# Substitutions in a nanobody against a Pseudomonas cyclophilin-like protein

The target was a cyclophilin-like domain-containing protein from Pseudomonas.

Target sequence, possibly a single domain of the protein: MNITIASIVKSTNNKILVEYSTPYGKSLSVFTGPPPKANQKLDVEINIDDEFIWGENLIPSTKNAPSISFDLGFTYITGELIAIEDDGCGALRIGDAIILISIEQKKIILPIFVDIIAKEISIHPTNI

Starting nanobody, numbered sequentially rather than by an antibody scheme: QVQLQESGGGLVQPGGSLRLSCAASGFTLNDFNMSWVRQAPGEGREWVSSILRGGNRTYYADSVKGRFTIARDNVKNTLYLLMDSLKSDDTAVYYCARIDFGGGPSTSWGQGTQVTVSS

Structure prediction before any mutation:
Amino acid sequence: MNITIASIVKSTNNKILVEYSTPYGKSLSVFTGPPPKANQKLDVEINIDDEFIWGENLIPSTKNAPSISFDLGFTYITGELIAIEDDGCGALRIGDAIILISIEQKKIILPIFVDIIAKEISIHPTNI
Amino acid sequence: QVQLQESGGGLVQPGGSLRLSCAASGFTLNDFNMSWVRQAPGEGREWVSSILRGGNRTYYADSVKGRFTIARDNVKNTLYLLMDSLKSDDTAVYYCARIDFGGGPSTSWGQGTQVTVSS
């Protein structure tokens, strides 16, 4: 996913927290890699370590377009759930990007748009 | 007519305890994600704790983990924040917030309650 770094919110030896813009909205996440610069344009992979449970942090969405936002400690994502594998690996599509998530099994007709609330999210620069 | 009313704030010594309450009206508390947020003088709002709809997941900021407990009473339609081992850094106005799933402009806020921890 192509992003633009807006600011470095926090930088320590082991943790960099950045504000950034995407085609789908603005967000704030842990950044894993060499310290970026403000206004730097990057291609990143998004990692979400939350376990998603239907009715708790994951619901079917009435929206039909992807979005990403951050507010007060949580990342809010609308995306298209396109697959759930037998091992509980789900494929969440956000525009041209696919994010692999840990998701509770459910008998449901895919694809559908979903809303998720994520707490354990990071972005990782790709090697170009 | 969504309304949130915080109470239970006050002046407390370091190491003391308080219980904050948030009485909700116009909606069923358990159907929404609920958060506690605080704002110290001259600072932005800081997320403190959340309980997701259904009540099975709770989250805490690192600064309060192990000291604060979020809870809800569905009979009274009231959210709580149990605060133990209070520190001067916990001095703030505490707000209760209803977070709609998907986030954004539909978030509803209370008026806040002042917590002051004297050093």
């Amino acid at each position: 996913m192509n992003i633009t770094i807006a600011s470095i919110v926090k930088s320590t030896n082991n943790k960099i927290l950045v504000e950034y813009s995407t085609p789908y909205g603005k967000s704030l996440s842990v950044f894993t890699g060499p310290p970026p610069k403000a206004n730097q344009k990057l291609d990143v992979e998004i990692n979400i370590d939350d376990e998603f449970i239907w009715g708790e942090n994951l619901i079917p969405s009435t929206k039909n377009a992807p979005s990403i936002s951050f507010d007060l400690g949580f990342t809010y994502i609308t995306g298209e759930l396109i697959a759930i594998e037998d091992d509980g690996c789900g494929a969440l599509r956000i525009g041209d990007a696919i994010i692999l998530i840990s998701i509770e099994q459910k008998k449901i007709i895919l694809p559908i748009f979903v809303d998720i609330i994520a707490k354990e999210i990071s972005i990782h620069p790709t090697n170009i | 007519q969504v309304q949130l009313q915080e109470s239970g704030g006050g002046l407390v010594q370091p190491g003391g305890s308080l219980r904050l309450s948030c009485a909700a009206s116009g909606f069923t508390l358990n159907d929404f994600n609920m958060s506690w947020v605080r704002q110290a003088p001259g600072e932005g709002r800081e997320w403190v704790s959340s309980i997701l709809r259904g009540g099975n997941r709770t989250y805490y900021a690192d600064s309060v983990k192990g000291r604060f407990t979020i809870a809800r009473d569905n009979v009274k339609n009231t959210l709580y924040l149990l605060m133990d081992s209070l520190k001067s850094d916990d001095t703030a106005v505490y707000y209760c917030a209803r977070i709609d799933f998907g986030g954004g402009p539909s978030t509803s806020w209370g008026q806040g309650t002042q917590v002051t921890v004297s050093s």

Every structure and every effect on binding described here was computed, not measured.

## Step 1: Isoleucine in place of Tyr59

The nanobody's Tyr59, in CDR2, lay against target residues Phe74 and Lys119. Replacing it with isoleucine caused a large predicted loss, and the starting nanobody remained the working design. The variant could not be placed reliably on the target, perhaps because a short, branched side chain could not cover the surface the ring had.

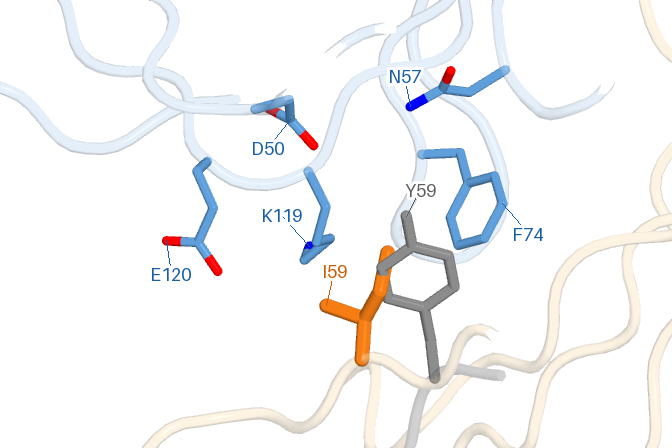
Isoleucine (orange) in place of Tyr59 (gray), with target residues including Phe74 and Lys119 in blue. Only one of the repeated predictions is pictured each time, with dashes for its possible hydrogen bonds; the text goes by what most predictions agree on, which may be fewer bonds.

## Step 2: Tyrosine in place of Phe32, lysine in place of Arg57

Phe32 in CDR1 had no consistent contact, while Arg57 in CDR2 hydrogen-bonded to the backbone of target Glu51 and formed a salt bridge with Glu56. With both replaced, predicted affinity was higher, and this became the working design.

Lys57 only grazed the target, but CDR3 gained contacts. Phe101 and Pro105 met target Tyr76, and the Gly103 backbone hydrogen-bonded to target Asp115, although Phe101 left Leu58. This step alone could not assign the gain to either substitution.

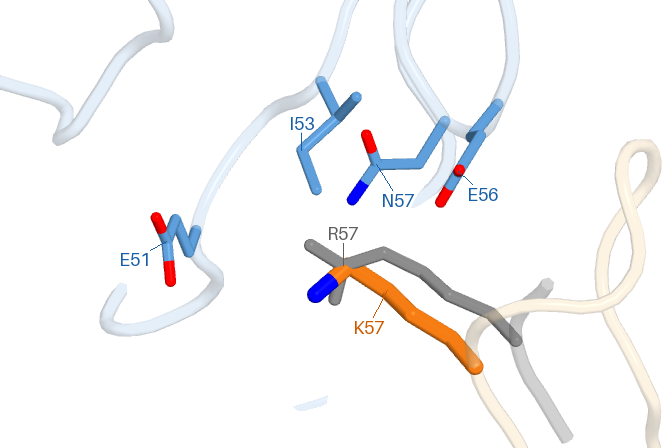
Lysine in place of Arg57, near target Glu51, Ile53, Glu56 and Asn57.

## Step 3: Histidine in place of Gly104

Gly104 in CDR3 just brushed target Lys63. Histidine lowered predicted affinity and was not kept. It found no steady partner, and the Tyr76 and Asp115 contacts gained in step 2 disappeared. The loop may have needed glycine's flexibility to make them.

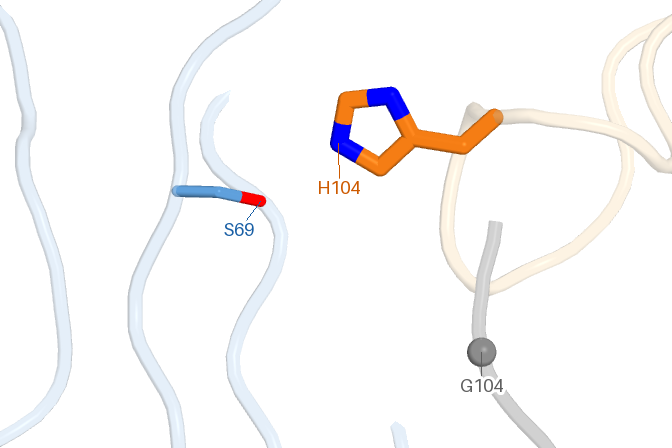
Histidine in place of Gly104, near target Ser69, with the earlier binder superposed on the new pose.

## Step 4: Tyrosine in place of Phe101

Phe101 in CDR3 contacted target Asn57, Ile59, Tyr76, Asp115, Ile116 and Ile117. Adding a hydroxyl gave a predicted loss, so phenylalanine stayed. Tyrosine hydrogen-bonded to the backbone of target Glu56 but packed only against Ile59, Asp115 and Ile117. Satisfying the hydroxyl probably drew the ring out of its best fit on this largely hydrophobic patch.

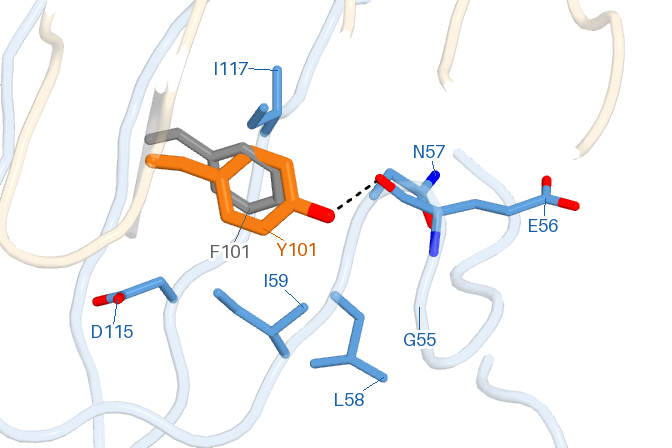
Tyrosine in place of Phe101, with target Glu56, Ile59, Asp115 and Ile117.

## Step 5: Isoleucine in place of Thr107

Thr107 in CDR3 scarcely reached target Asp71 and Leu72. Isoleucine brought a predicted gain and entered the working design. It packed against Leu72, and the nanobody's Phe101 picked up target Glu56. A larger, nonpolar side chain was plausibly a better neighbor for the leucine.

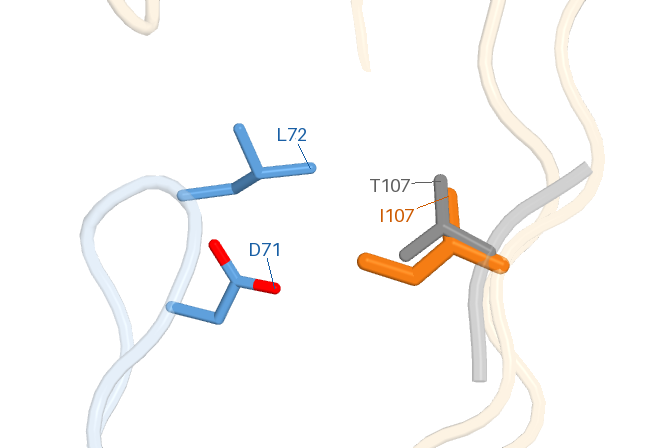
Isoleucine in place of Thr107, beside target Asp71 and Leu72.

## Step 6: Arginine in place of Lys57

The nanobody's Lys57 made glancing contact with target Glu51, Ile53, Glu56 and Asn57. Restoring arginine left predicted affinity about the same, and lysine stayed. Arginine recovered the hydrogen bond to the Glu51 backbone, though not the salt bridge. This suggested that Tyr32 lay behind the gain in step 2, although it had no direct contact to explain how.

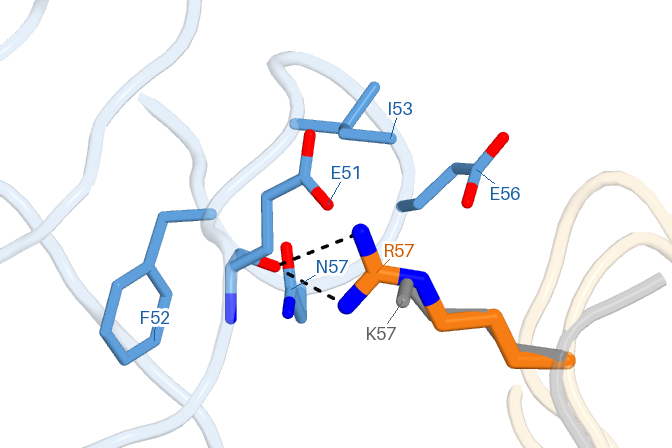
Arginine in place of Lys57, near target Glu51, Ile53, Glu56 and Asn57.

## Step 7: Glutamate in place of Gly103

Gly103 in CDR3 hydrogen-bonded through its backbone to target Asp115. With glutamate, predicted affinity was much lower, and the substitution was dropped. No dependable binding orientation emerged. An acid beside Asp115, or a side chain on a tightly fitted loop, might have been awkward in this design, but there were no reliable contacts to judge by.

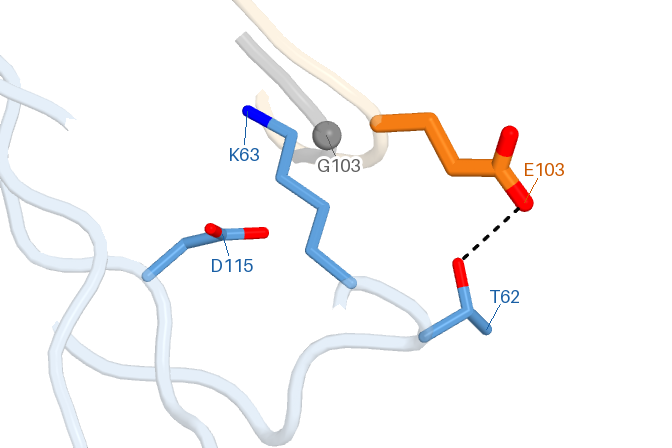
Glutamate in place of Gly103, with target Thr62, Lys63 and Asp115.

## Step 8: Arginine in place of Gly103

The same glycine, bonded to target Asp115, was next exchanged for a positive residue. The predicted loss was large, and glycine stayed. Arginine merely brushed target Lys63, the Asp115 bond was gone, and the nanobody's Phe101 lost target Glu56. Since both charges fared badly in this design, a disturbed loop seemed likelier than simple repulsion.

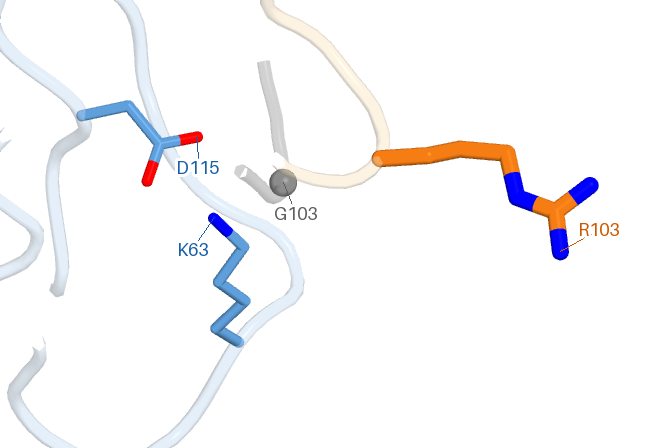
Arginine in place of Gly103, with target Lys63 and Asp115.

## Step 9: Valine in place of Leu29

Leu29 in CDR1 had no lasting contact with the target. Valine made essentially no difference to predicted affinity and was not adopted. It too stayed clear of the target, as might be expected of a conservative change outside the interface.

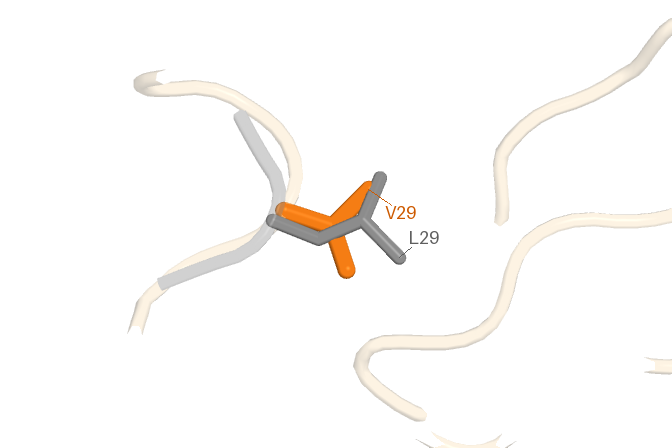
Valine in place of Leu29, with no target residue near enough to draw.

## Step 10: Glutamine in place of Tyr59

The nanobody's Tyr59 still rested on target Phe74 and Lys119. Glutamine lowered predicted affinity sharply, so tyrosine was retained. As with isoleucine, the modelled complex was uncertain. Neither a polar nor an aliphatic replacement had served, which suggested a need for the broad aromatic ring against the phenylalanine and the lysine's carbon chain.

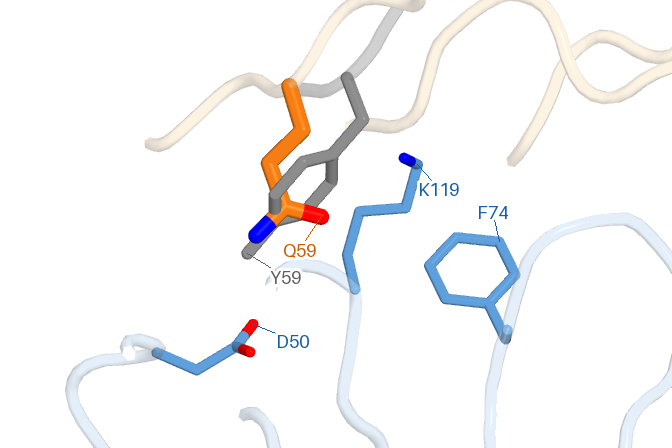
Glutamine in place of Tyr59, near target Asp50, Phe74 and Lys119.

## Step 11: Leucine in place of Ile99

Ile99 in CDR3 leaned on target Tyr76. Its isomer leucine produced a predicted loss and was set aside. Leucine still packed against Tyr76, so the contacts did not explain the result. Isoleucine's branching next to the backbone may have supported the base of the loop better.

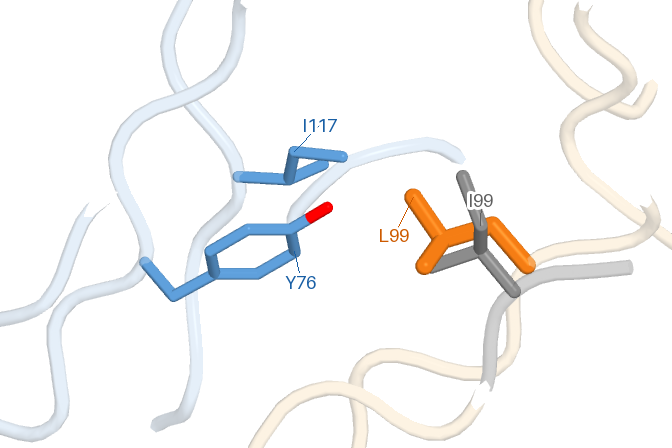
Leucine in place of Ile99, with target Tyr76 and Ile117.

## Step 12: Valine in place of Asn33

Asn33 in CDR1 lay at the edge of contact with target Glu56 and Ile117. Predicted affinity was higher with valine, which was carried forward. Valine packed against Ile117, while the nanobody's framework Trp47 lost target Phe74. Exchanging a polar amide for methyl groups probably suited the hydrophobic strand residue.

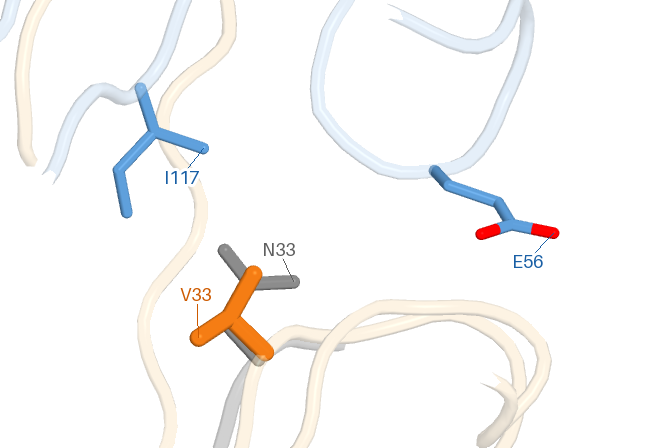
Valine in place of Asn33, beside target Glu56 and Ile117.

## Step 13: Leucine in place of Phe101

The nanobody's Phe101 now spanned target Glu56 through Ile59, Tyr76, and Asp115 through Ile117. Predicted affinity held about level with leucine, and the working design kept phenylalanine.

Leucine reached only Ile59, Tyr76 and Ile117. Elsewhere on the nanobody, Trp47 regained target Phe74, Arg53 met target Ile59, and Gly103 traded its Asp115 bond for one to the backbone of target Ser69. These shifts may have compensated for the smaller side chain. Taken with step 4, the result suggested that being nonpolar mattered more here than being aromatic.

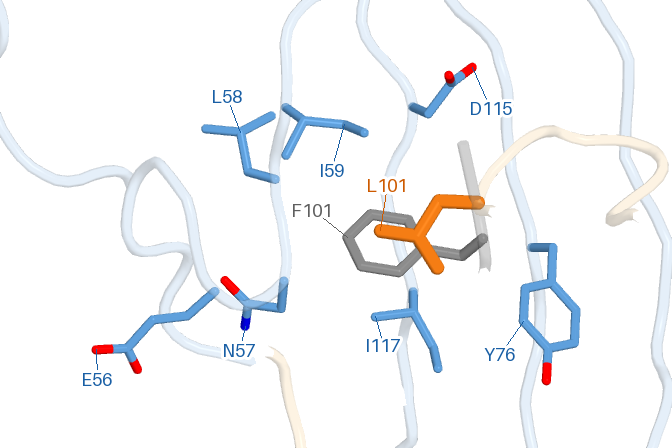
Leucine in place of Phe101, with target residues including Ile59, Tyr76 and Ile117.

## Step 14: Glutamate in place of Gly103, with Val33 present

The nanobody's Gly103 still bonded to target Asp115. This time glutamate left predicted affinity roughly unchanged, and glycine was kept. Glutamate grazed target Lys63 and lacked the Asp115 bond, but the neighboring Gly102 backbone now hydrogen-bonded to Lys63, possibly making up for it. Only Val33 distinguished this variant from that of step 7, so tolerance at position 103 apparently depended on the rest of the nanobody.

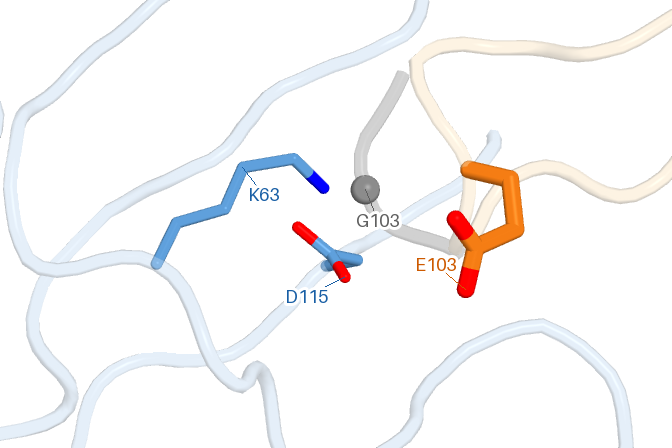
Glutamate in place of Gly103, near target Lys63 and Asp115.

## Step 15: Tryptophan in place of Arg53, phenylalanine in place of Ile107

Arg53 in CDR2 lay against target Gly55 and Glu56 and hydrogen-bonded to the Gly55 backbone, while Ile107 in CDR3 contacted target Asp71 and Leu72. Together the substitutions gave a large predicted loss, and neither was kept.

Trp53 made a backbone-to-backbone bond with Glu56 and spread over Glu56 through Ile59 and Ile117, while Phe107 kept isoleucine's partners. The wider contact did not account for the loss. Tryptophan may have competed with the nanobody's Phe101 for the same surface, but either substitution could have been responsible.

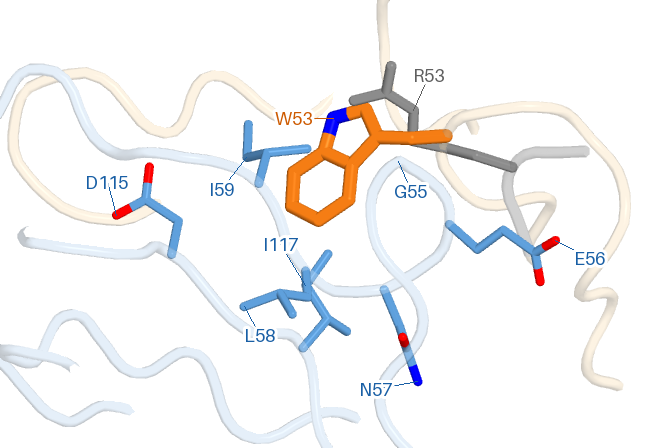
Tryptophan in place of Arg53, with target Gly55 through Ile59, Asp115 and Ile117.

## Step 16: Aspartate in place of Leu52, isoleucine in place of Gly102

Leu52 in CDR2 sat against target Asn57, and Gly102 in CDR3 lightly touched target Ile59 and Asp115. Predicted affinity was far lower for the pair, and the working design stood. The variant had no convincing placement on the target. Aspartate may have been repelled by target Glu56, or isoleucine may have strained CDR3, but their effects could not be separated.

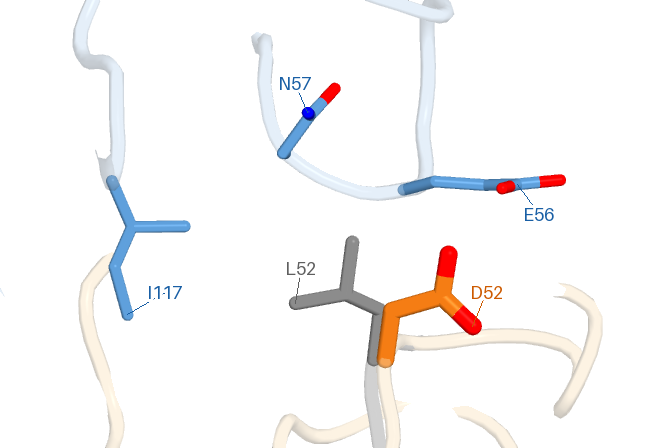
Aspartate in place of Leu52, near target Glu56, Asn57 and Ile117, with the variant superposed on the earlier design's pose.

## The design with Tyr32, Val33, Lys57 and Ile107

The best of the series was the working design from step 12, which combined the substitutions of steps 2, 5 and 12. Its predicted affinity was much higher than that of the starting nanobody, and its interface was modelled with confidence.

Final sequence: QVQLQESGGGLVQPGGSLRLSCAASGFTLNDYVMSWVRQAPGEGREWVSSILRGGNKTYYADSVKGRFTIARDNVKNTLYLLMDSLKSDDTAVYYCARIDFGGGPSISWGQGTQVTVSS

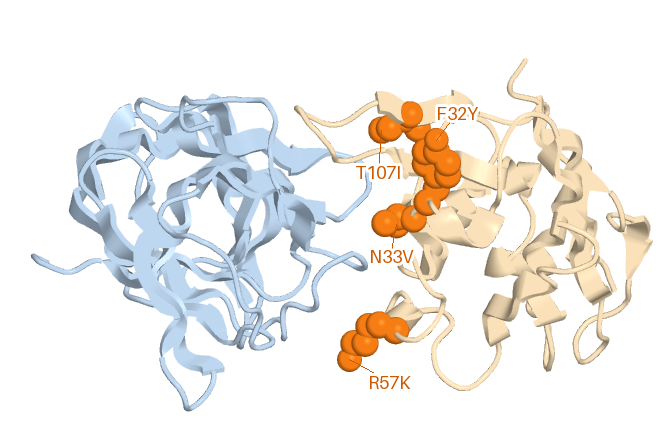
The final complex, with the target pale blue, the nanobody pale orange and the side chains that differ from the start as orange spheres.

## What this target wanted from a binder

The predictions favored nonpolar side chains over the target's Ile59, Tyr76 and Ile117. On the nanobody this meant phenylalanine or leucine at 101, isoleucine at 99 and valine at 33, with Pro105 alongside. Target Leu72 was best met by isoleucine rather than threonine at 107, supported by framework Val37, Trp47 and Trp109. Against target Phe74 and Lys119, tyrosine at 59 was strongly preferred.

In CDR2, Leu52, Arg53 and Asn56 held the target loop from Gly55 to Asn57 through packing and hydrogen bonds, while position 57 accepted lysine or arginine. Tyr32 in CDR1 appeared to help indirectly.

The predictions argued against a hydroxyl at 101, leucine at 99, histidine at 104 and loss of the ring at 59, as well as the pairs Trp53 with Phe107 and Asp52 with Ile102. Glycine was the safest choice at 103, where a charged residue was tolerated only in the design carrying Val33.